# Editing a minibinder against a Vibrio RlmF-related methyltransferase

A tryptophan sits where a loop meets a strand on this RlmF-related methyltransferase from Vibrio, with aromatic, aliphatic and charged side chains nearby. That surface was the site for a helical minibinder of 81 residues.

Target sequence, possibly one domain of the protein: GGQKSELWCPGGEAAFIMKMARESQLFATQVLWFTTLISKKDNIDMVRSELGKLRAKQVEVVEMSQGQKVSRFLAWSFMDDEQRQEWIAL

Starting binder sequence: NNVVNELMHAFNKEAIRQSREKTDDKKLEKKIKKVRYRMNKIIDKVAKKGGKDVEEEVKEFEKLAKELKKLAEKKEKILNQ

All structures and binding outcomes here were computed, and none was measured. Each variant was made from the best design so far, called the working design, and compared with it.

## I16→G

Binder I16, in the first helix, lost its side chain. Its contacts were unknown because the starting design could not be placed reliably on the target. With I16→G applied, binding was predicted to weaken. The variant's placement was also uncertain, though glycine's tendency to destabilize helices offered a possible reason.

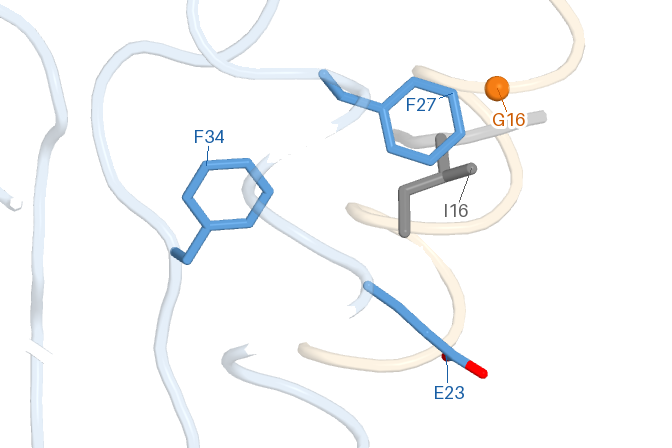
Binder edit I16→G is shown with the old residue in gray, the new one in orange, and target E23, F27 and F34 in blue. Only one of the repeated predictions is pictured each time, with dashes for its possible hydrogen bonds; the text goes by what most predictions agree on, which may be fewer bonds.

## M8→L and D44→M

This variant put leucine at binder M8 in the first helix and methionine at D44 in the second, neither of which had known partners. Predicted affinity decreased relative to the working design. No dependable binding geometry emerged, so the effects of adding a branch and removing a charge remained unresolved.

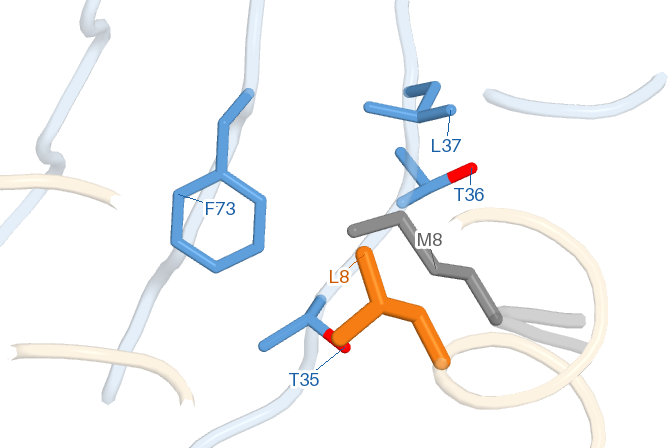
Binder edit M8→L is shown with target T35, T36, L37 and F73.

## R20→P

Proline replaced binder R20, a first-helix residue with no established contacts. The computed verdict for binding was impairment. The complex remained ill defined, but proline lacks a backbone amide hydrogen and may have disturbed the helix.

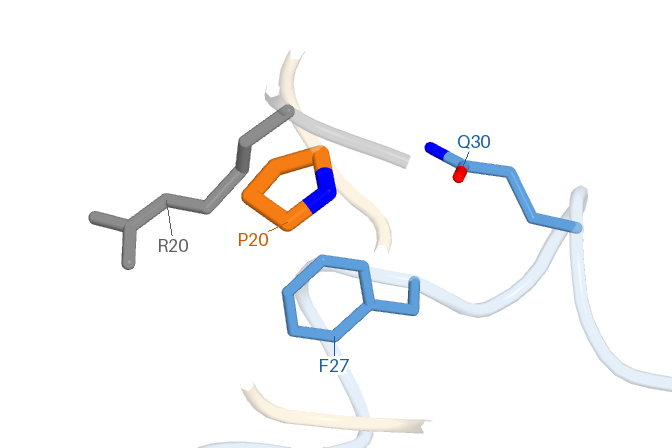
Binder edit R20→P appears beside target F27 and Q30.

## F11→R, A15→L and D44→R

Binder F11 and A15 in the first helix became arginine and leucine, while D44 reversed its charge. None had contacts that could be assigned. Together, the edits made a poorer predicted binder than the working design. The variant carried more positive charge, but no trustworthy interface linked that to the result.

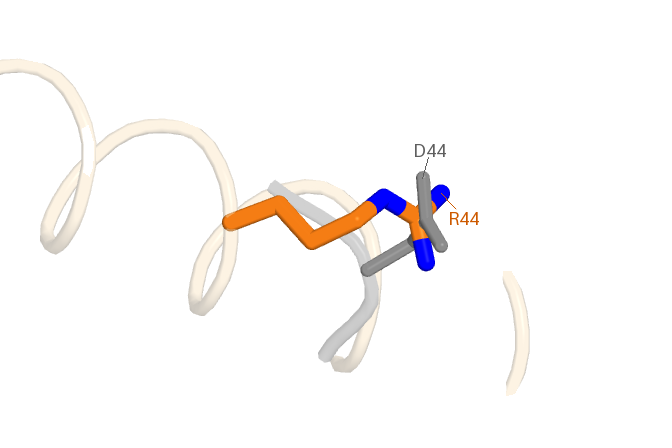
Binder edit D44→R is shown with the old binder overlaid on the new pose and no target residue near enough to draw.

## D44→K

Binder D44, its partners still unknown, was changed alone to lysine. This likely made the binder looser. The model gave no reliable contacts to explain why, although the single edit indicated that aspartate suited this position better than lysine.

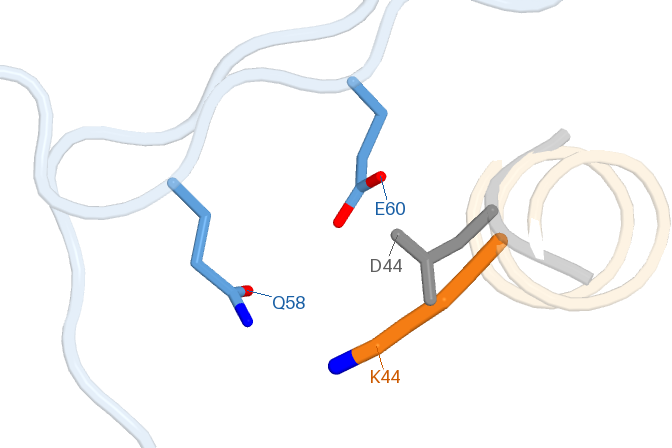
Binder edit D44→K is shown near target Q58 and E60, with the old binder overlaid on the new pose.

## N40→F

Binder N40, in the second helix and without assigned contacts, exchanged its small amide for an aromatic ring. The variant's predicted affinity decreased. Its position on the target was too uncertain to suggest a cause, and the starting sequence remained the working design.

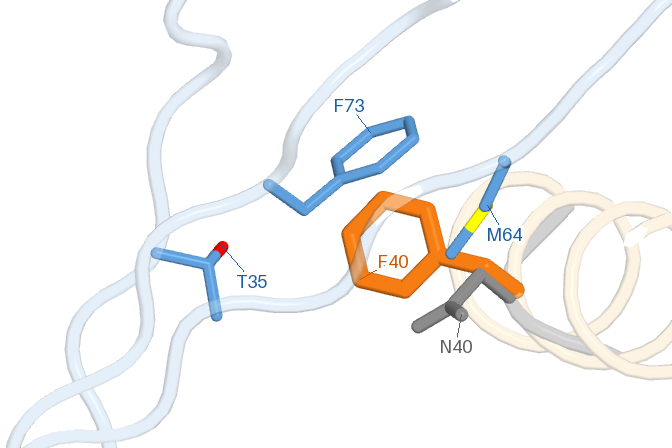
Binder edit N40→F is shown with target T35, M64 and F73, with the old binder superimposed on the new pose.

## I16→L, S19→L and A47→V

Leucines replaced binder I16 and S19 in the first helix, and valine replaced A47 in the second. The old residues had no dependable contacts. With these edits applied, binding was predicted to strengthen greatly, and the variant became the working design.

The binder now took a well-defined position. Its L16 lay against target E23, S24, F27 and F34, its L19 against target F27 and Q30, and its V47 against target W33 and E60. Each aliphatic side chain thus met an aromatic one, plausibly burying nonpolar surface along both helices. No single edit could be given the credit.

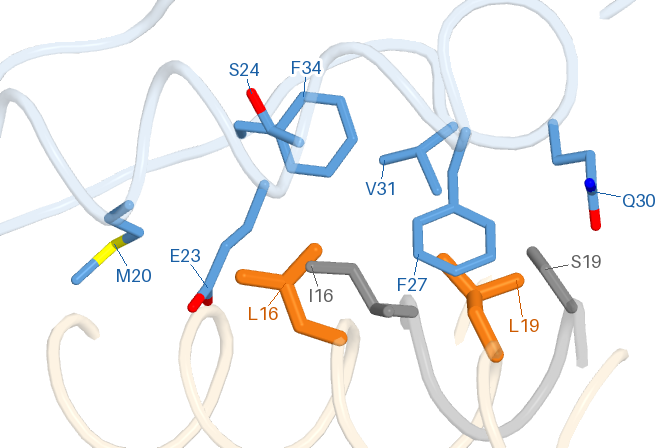
Binder edits I16→L and S19→L are shown with target M20, E23, S24, F27, Q30, V31 and F34.

## F11→L and L19→Y

Binder F11, which grazed target W33 and T35, became leucine. Binder L19, resting on target F27 and Q30, became tyrosine. Modelled affinity fell below that of the working design.

Binder L11 made no lasting contact, while Y19 kept the leucine's partners and added target V31. Reaching more residues was therefore not enough. The ring may have fitted less well, or the loss of F11 may have mattered.

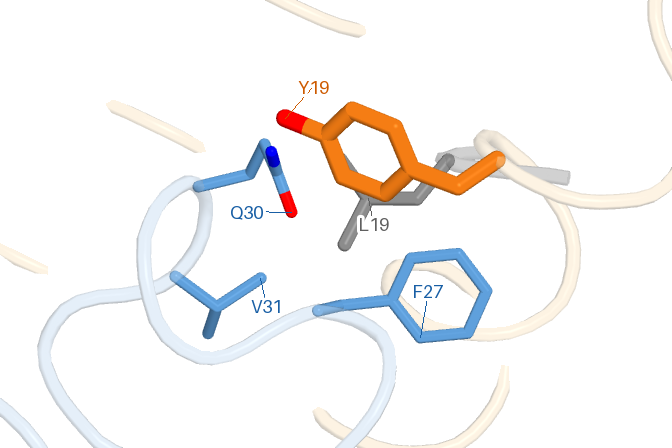
Binder edit L19→Y is shown against target F27, Q30 and V31.

## V4→Y, K41→V and D44→F

Binder V4, in the first helix, touched target M64, and binder K41, in the second, brushed target W87 and I88. Binder D44 sat against target L32, W33 and I88 and hydrogen-bonded to W33. With all three replaced, the predicted verdict was severe impairment.

Binder Y4 only skimmed target L37, and V41 had no stable partner. Binder F44 contacted target W33, R84 and I88 but lacked the hydrogen bond. Binder N12 also lost its hold on target T35, as did binder N40 its packing against target W33, suggesting that the added bulk shifted the interface.

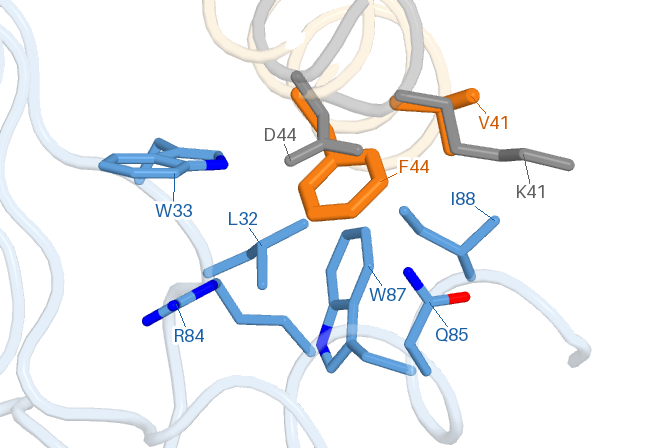
Binder edits D44→F and K41→V are shown with target L32, W33, R84, Q85, W87 and I88.

## N5→I and K41→Y

Binder N5, a first-helix residue lying against target L37, became isoleucine. Binder K41, at the fringe of target W87 and I88, became tyrosine. The pair made a better predicted binder and was carried forward.

Binder I5 stayed on target L37, and Y41 settled against target I88. Both probably suited these nonpolar partners better, though their effects were not separated. Binder D44 gained a salt bridge to target R84, while binder K48 came close to that same positive charge. Binder Y37 gave up hydrogen bonds to the target backbone at I88 and L90, and binder V54 eased off target M64.

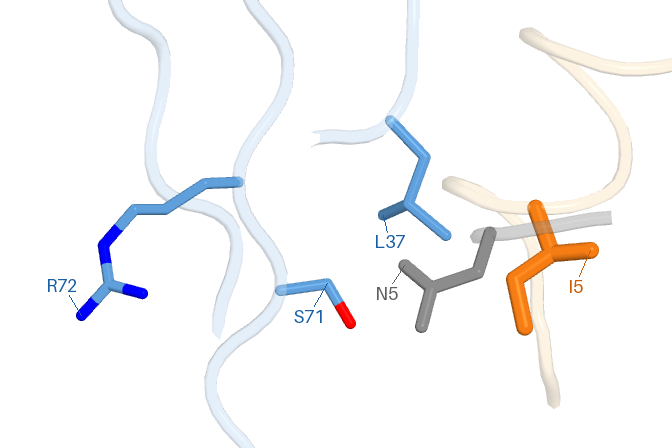
Binder edit N5→I appears with target L37, S71 and R72.

## I5→L, L7→G and D44→F

Binder I5 touched target L37, whereas L7 in the same helix had no regular partner. Binder D44 contacted target L32, hydrogen-bonded to W33 and paired with R84. The three edits likely made the binder much looser.

Binder L5 added target S71 and F73, and G7 remained out of contact. Binder F44 lay on target L32 and I88, with neither of the aspartate's polar interactions. That loss was a plausible cause, although glycine may also have weakened the first helix.

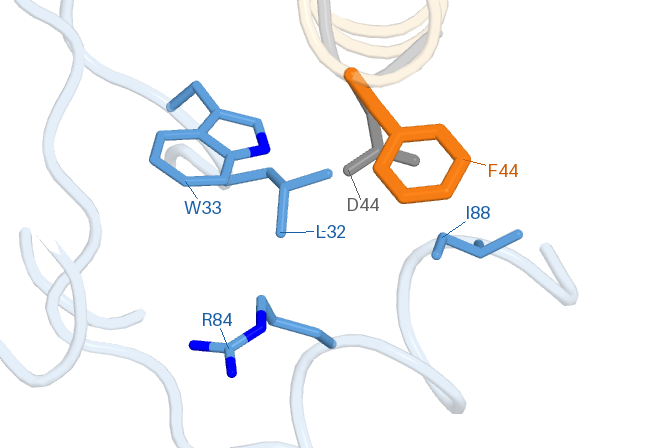
Binder edit D44→F is shown among target L32, W33, R84 and I88.

## M8→L, L19→F and K48→A

Before these edits, binder M8 rested on target F73, binder L19 on target F27 and Q30, and binder K48, in the second helix, on the like-charged target R84. The variant's computed affinity decreased.

Binder L8 kept target F73 and made a backbone hydrogen bond to target T35. Binder F19 added target V31, A48 no longer reached target R84, and binder Y37 gained hydrogen bonds to the target backbone. These mostly favorable-looking changes did not explain the decline.

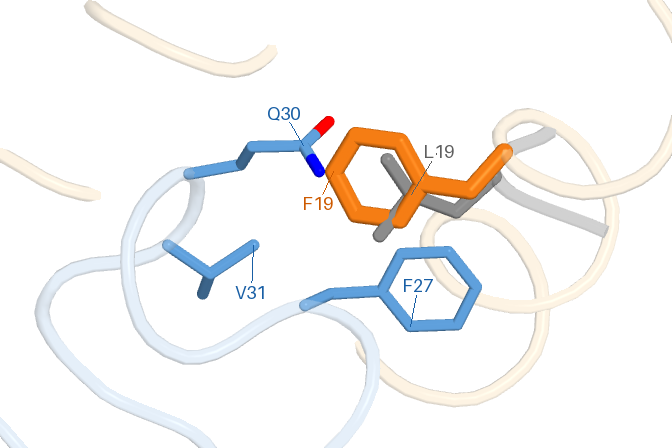
Binder edit L19→F is shown beside target F27, Q30 and V31.

## L7→V, L19→W and V54→S

Binder L7 had no persistent contact, L19 met target F27 and Q30, and the binder's loop residue V54 grazed target M64. When the three edits were applied, binding was expected to weaken sharply.

Binder W19 kept the same partners, while V7 and S54 had none. Binder V4 left target M64, and binder R20 lost its salt bridge to target E23. The large indole may have displaced the first helix, but valine's weaker helix preference or the loop edit could have contributed.

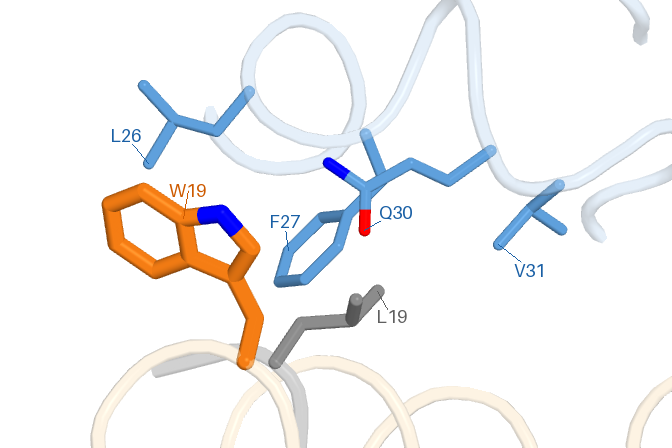
Binder edit L19→W appears with target L26, F27, Q30 and V31.

## V4→L

Binder V4, which lay against target M64, was lengthened to leucine. Predicted affinity increased, and this variant became the working design.

Binder L4 itself only brushed target M64. The new contacts were elsewhere: the backbone of binder N2 hydrogen-bonded to target S71, and binder L16 reached target M20. Leucine favors helices more than valine does, so the benefit may have come from a better-seated first helix.

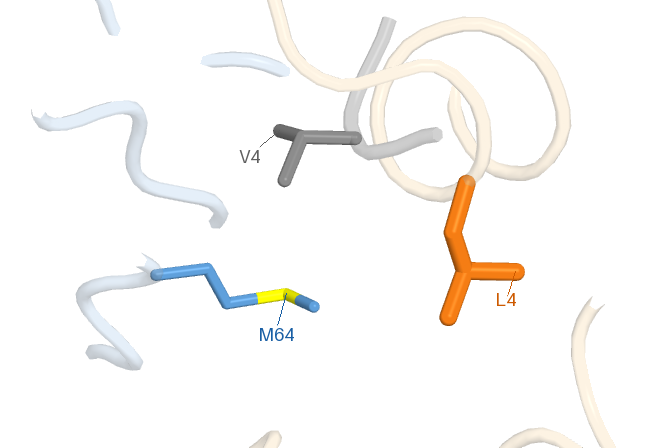
Binder edit V4→L is shown near target M64, with the old binder overlaid on the new pose.

## R36→S and D44→Q

Binder R36, in the second helix, lightly touched target Q30 and V31 and became serine. Binder D44, engaged with target L32, W33 and R84, became neutral glutamine. The computed verdict was a large impairment.

Binder S36 had no steady partner. Binder Q44 kept the hydrogen bond to target W33 but lost the salt bridge, and binder N40 and K48 lost their packing against target W33 and R84, respectively. This suggested that the aspartate's charge mattered beyond its hydrogen bonding, although R36→S could have shared the blame.

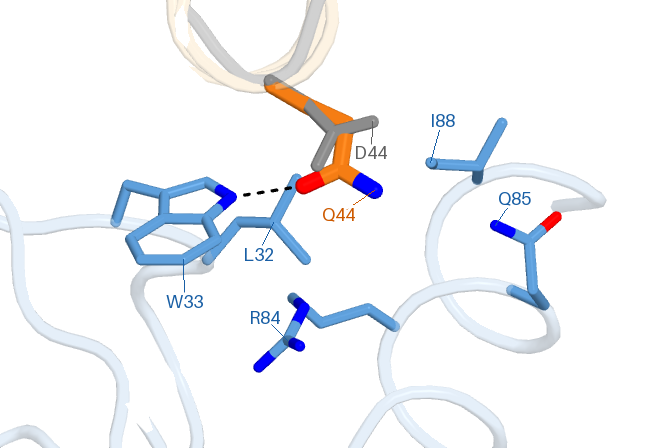
Binder edit D44→Q is shown with target L32, W33, R84, Q85 and I88.

## K48→E

Binder K48 lay against the similarly charged target R84, and glutamate reversed its sign. The result was a roughly equivalent predicted binder, so the working design kept lysine. Binder E48 made only glancing contact with target R84. Any relief from repulsion may have been offset by lost packing.

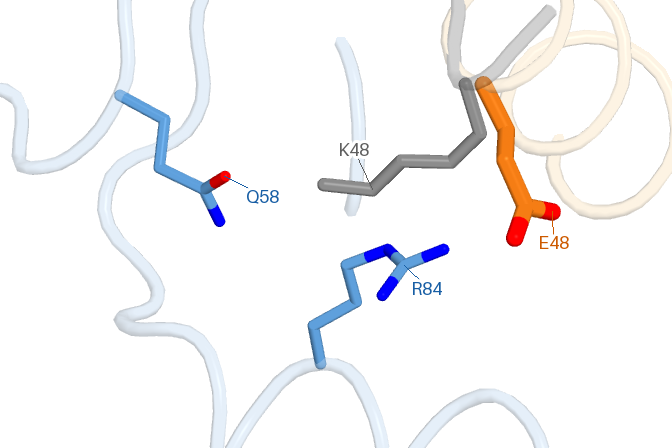
Binder edit K48→E appears with target Q58 and R84.

## I5→N and L16→P

Binder I5 by now nestled among target L37, M64, S71, R72 and F73, and binder L16 among target M20, F27 and F34. Changing them to asparagine and proline likely made a far looser binder.

Binder N5 hydrogen-bonded to target S71 but packed only against L37. Binder P16 touched target E23 and F27, losing M20 and F34. Hydrogen bonds from binder N2, M8 and H9 to the target also disappeared. Both reduced nonpolar burial and a distorted helix were plausible causes.

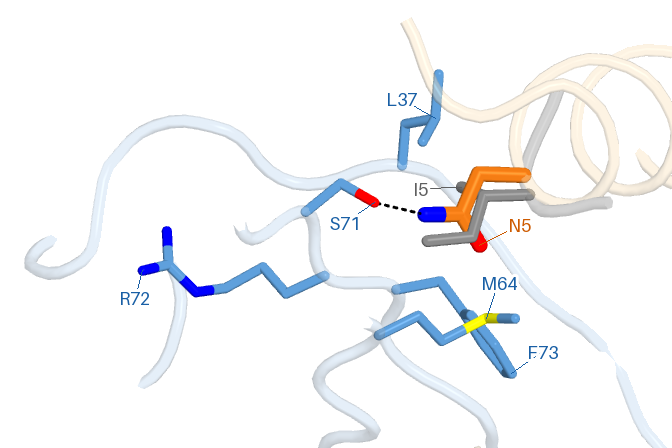
Binder edit I5→N is shown among target L37, M64, S71, R72 and F73.

## L19→R and K22→G

Binder L19, on target F27 and Q30, became arginine. The binder's loop residue K22, just reaching target Q30, became glycine. The variant's predicted affinity decreased markedly.

Binder R19 kept target F27 and hydrogen-bonded to Q30, while G22 lost contact. Farther away, binder H9 traded its contacts with target L37 for packing against T36. A charged group may have suited the aromatic patch poorly, or glycine may have made the loop too flexible.

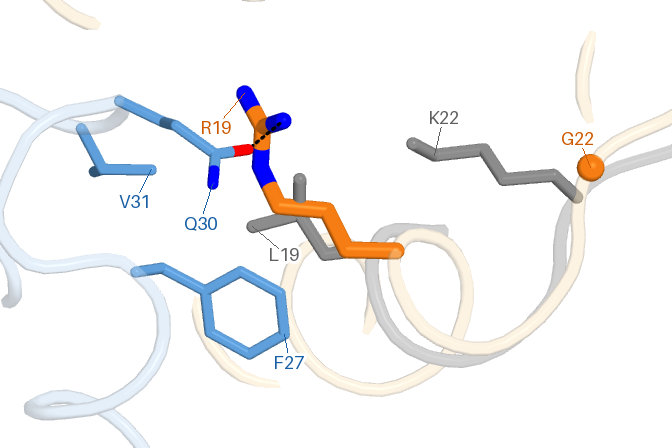
Binder edits L19→R and K22→G are shown with target F27, Q30 and V31.

## What this target wants from a binder

The best design overall carried V4→L, N5→I, I16→L, S19→L, K41→Y and A47→V. It had a confidently modelled interface and far better predicted binding than the start.

Final binder sequence: NNVLIELMHAFNKEALRQLREKTDDKKLEKKIKKVRYRMNYIIDKVVKKGGKDVEEEVKEFEKLAKELKKLAEKKEKILNQ

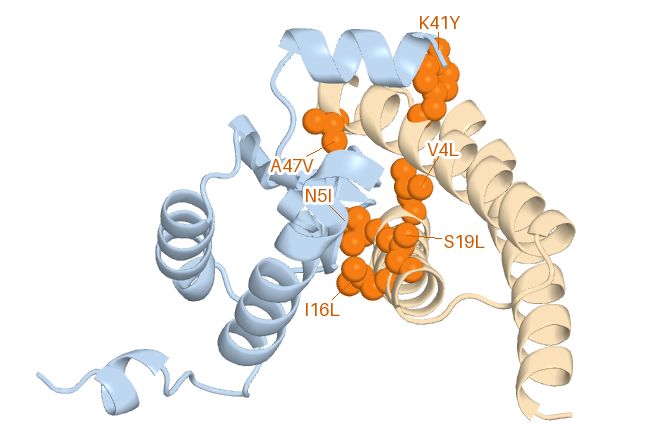
The final complex is shown with the target in pale blue, the binder in pale orange, and side chains that differ from the start as orange spheres.

Along the first helix, the predictions favored medium-sized aliphatic side chains: I5 against target L37, M64 and F73, and L16 and L19 around target F27. Leucine was preferred to valine at binder position 4, apparently for indirect reasons. Polar contacts accompanied this packing, with binder H9 and N12 hydrogen-bonding to the target strand from T35 to L37, and binder R20 pairing with target E23.

On the second helix, the predictions favored aspartate at position 44, where it could both hydrogen-bond to target W33 and form a salt bridge with target R84. Every variant that replaced it fared worse, though only lysine was tried alone. Nearby, the amide of binder N40 bonded to the target backbone at L32 and W33, binder Y41 covered target I88, and binder I43 and V47 lay against target W33.

The predictions disfavored glycine or proline at the helical positions tried, and phenylalanine at binder position 40. Variants with aromatic residues or arginine at position 19 also fared worse, always alongside other edits. Overall, they favored intact helices that set compact nonpolar side chains against the target's aromatic residues while preserving the polar contacts around its W33.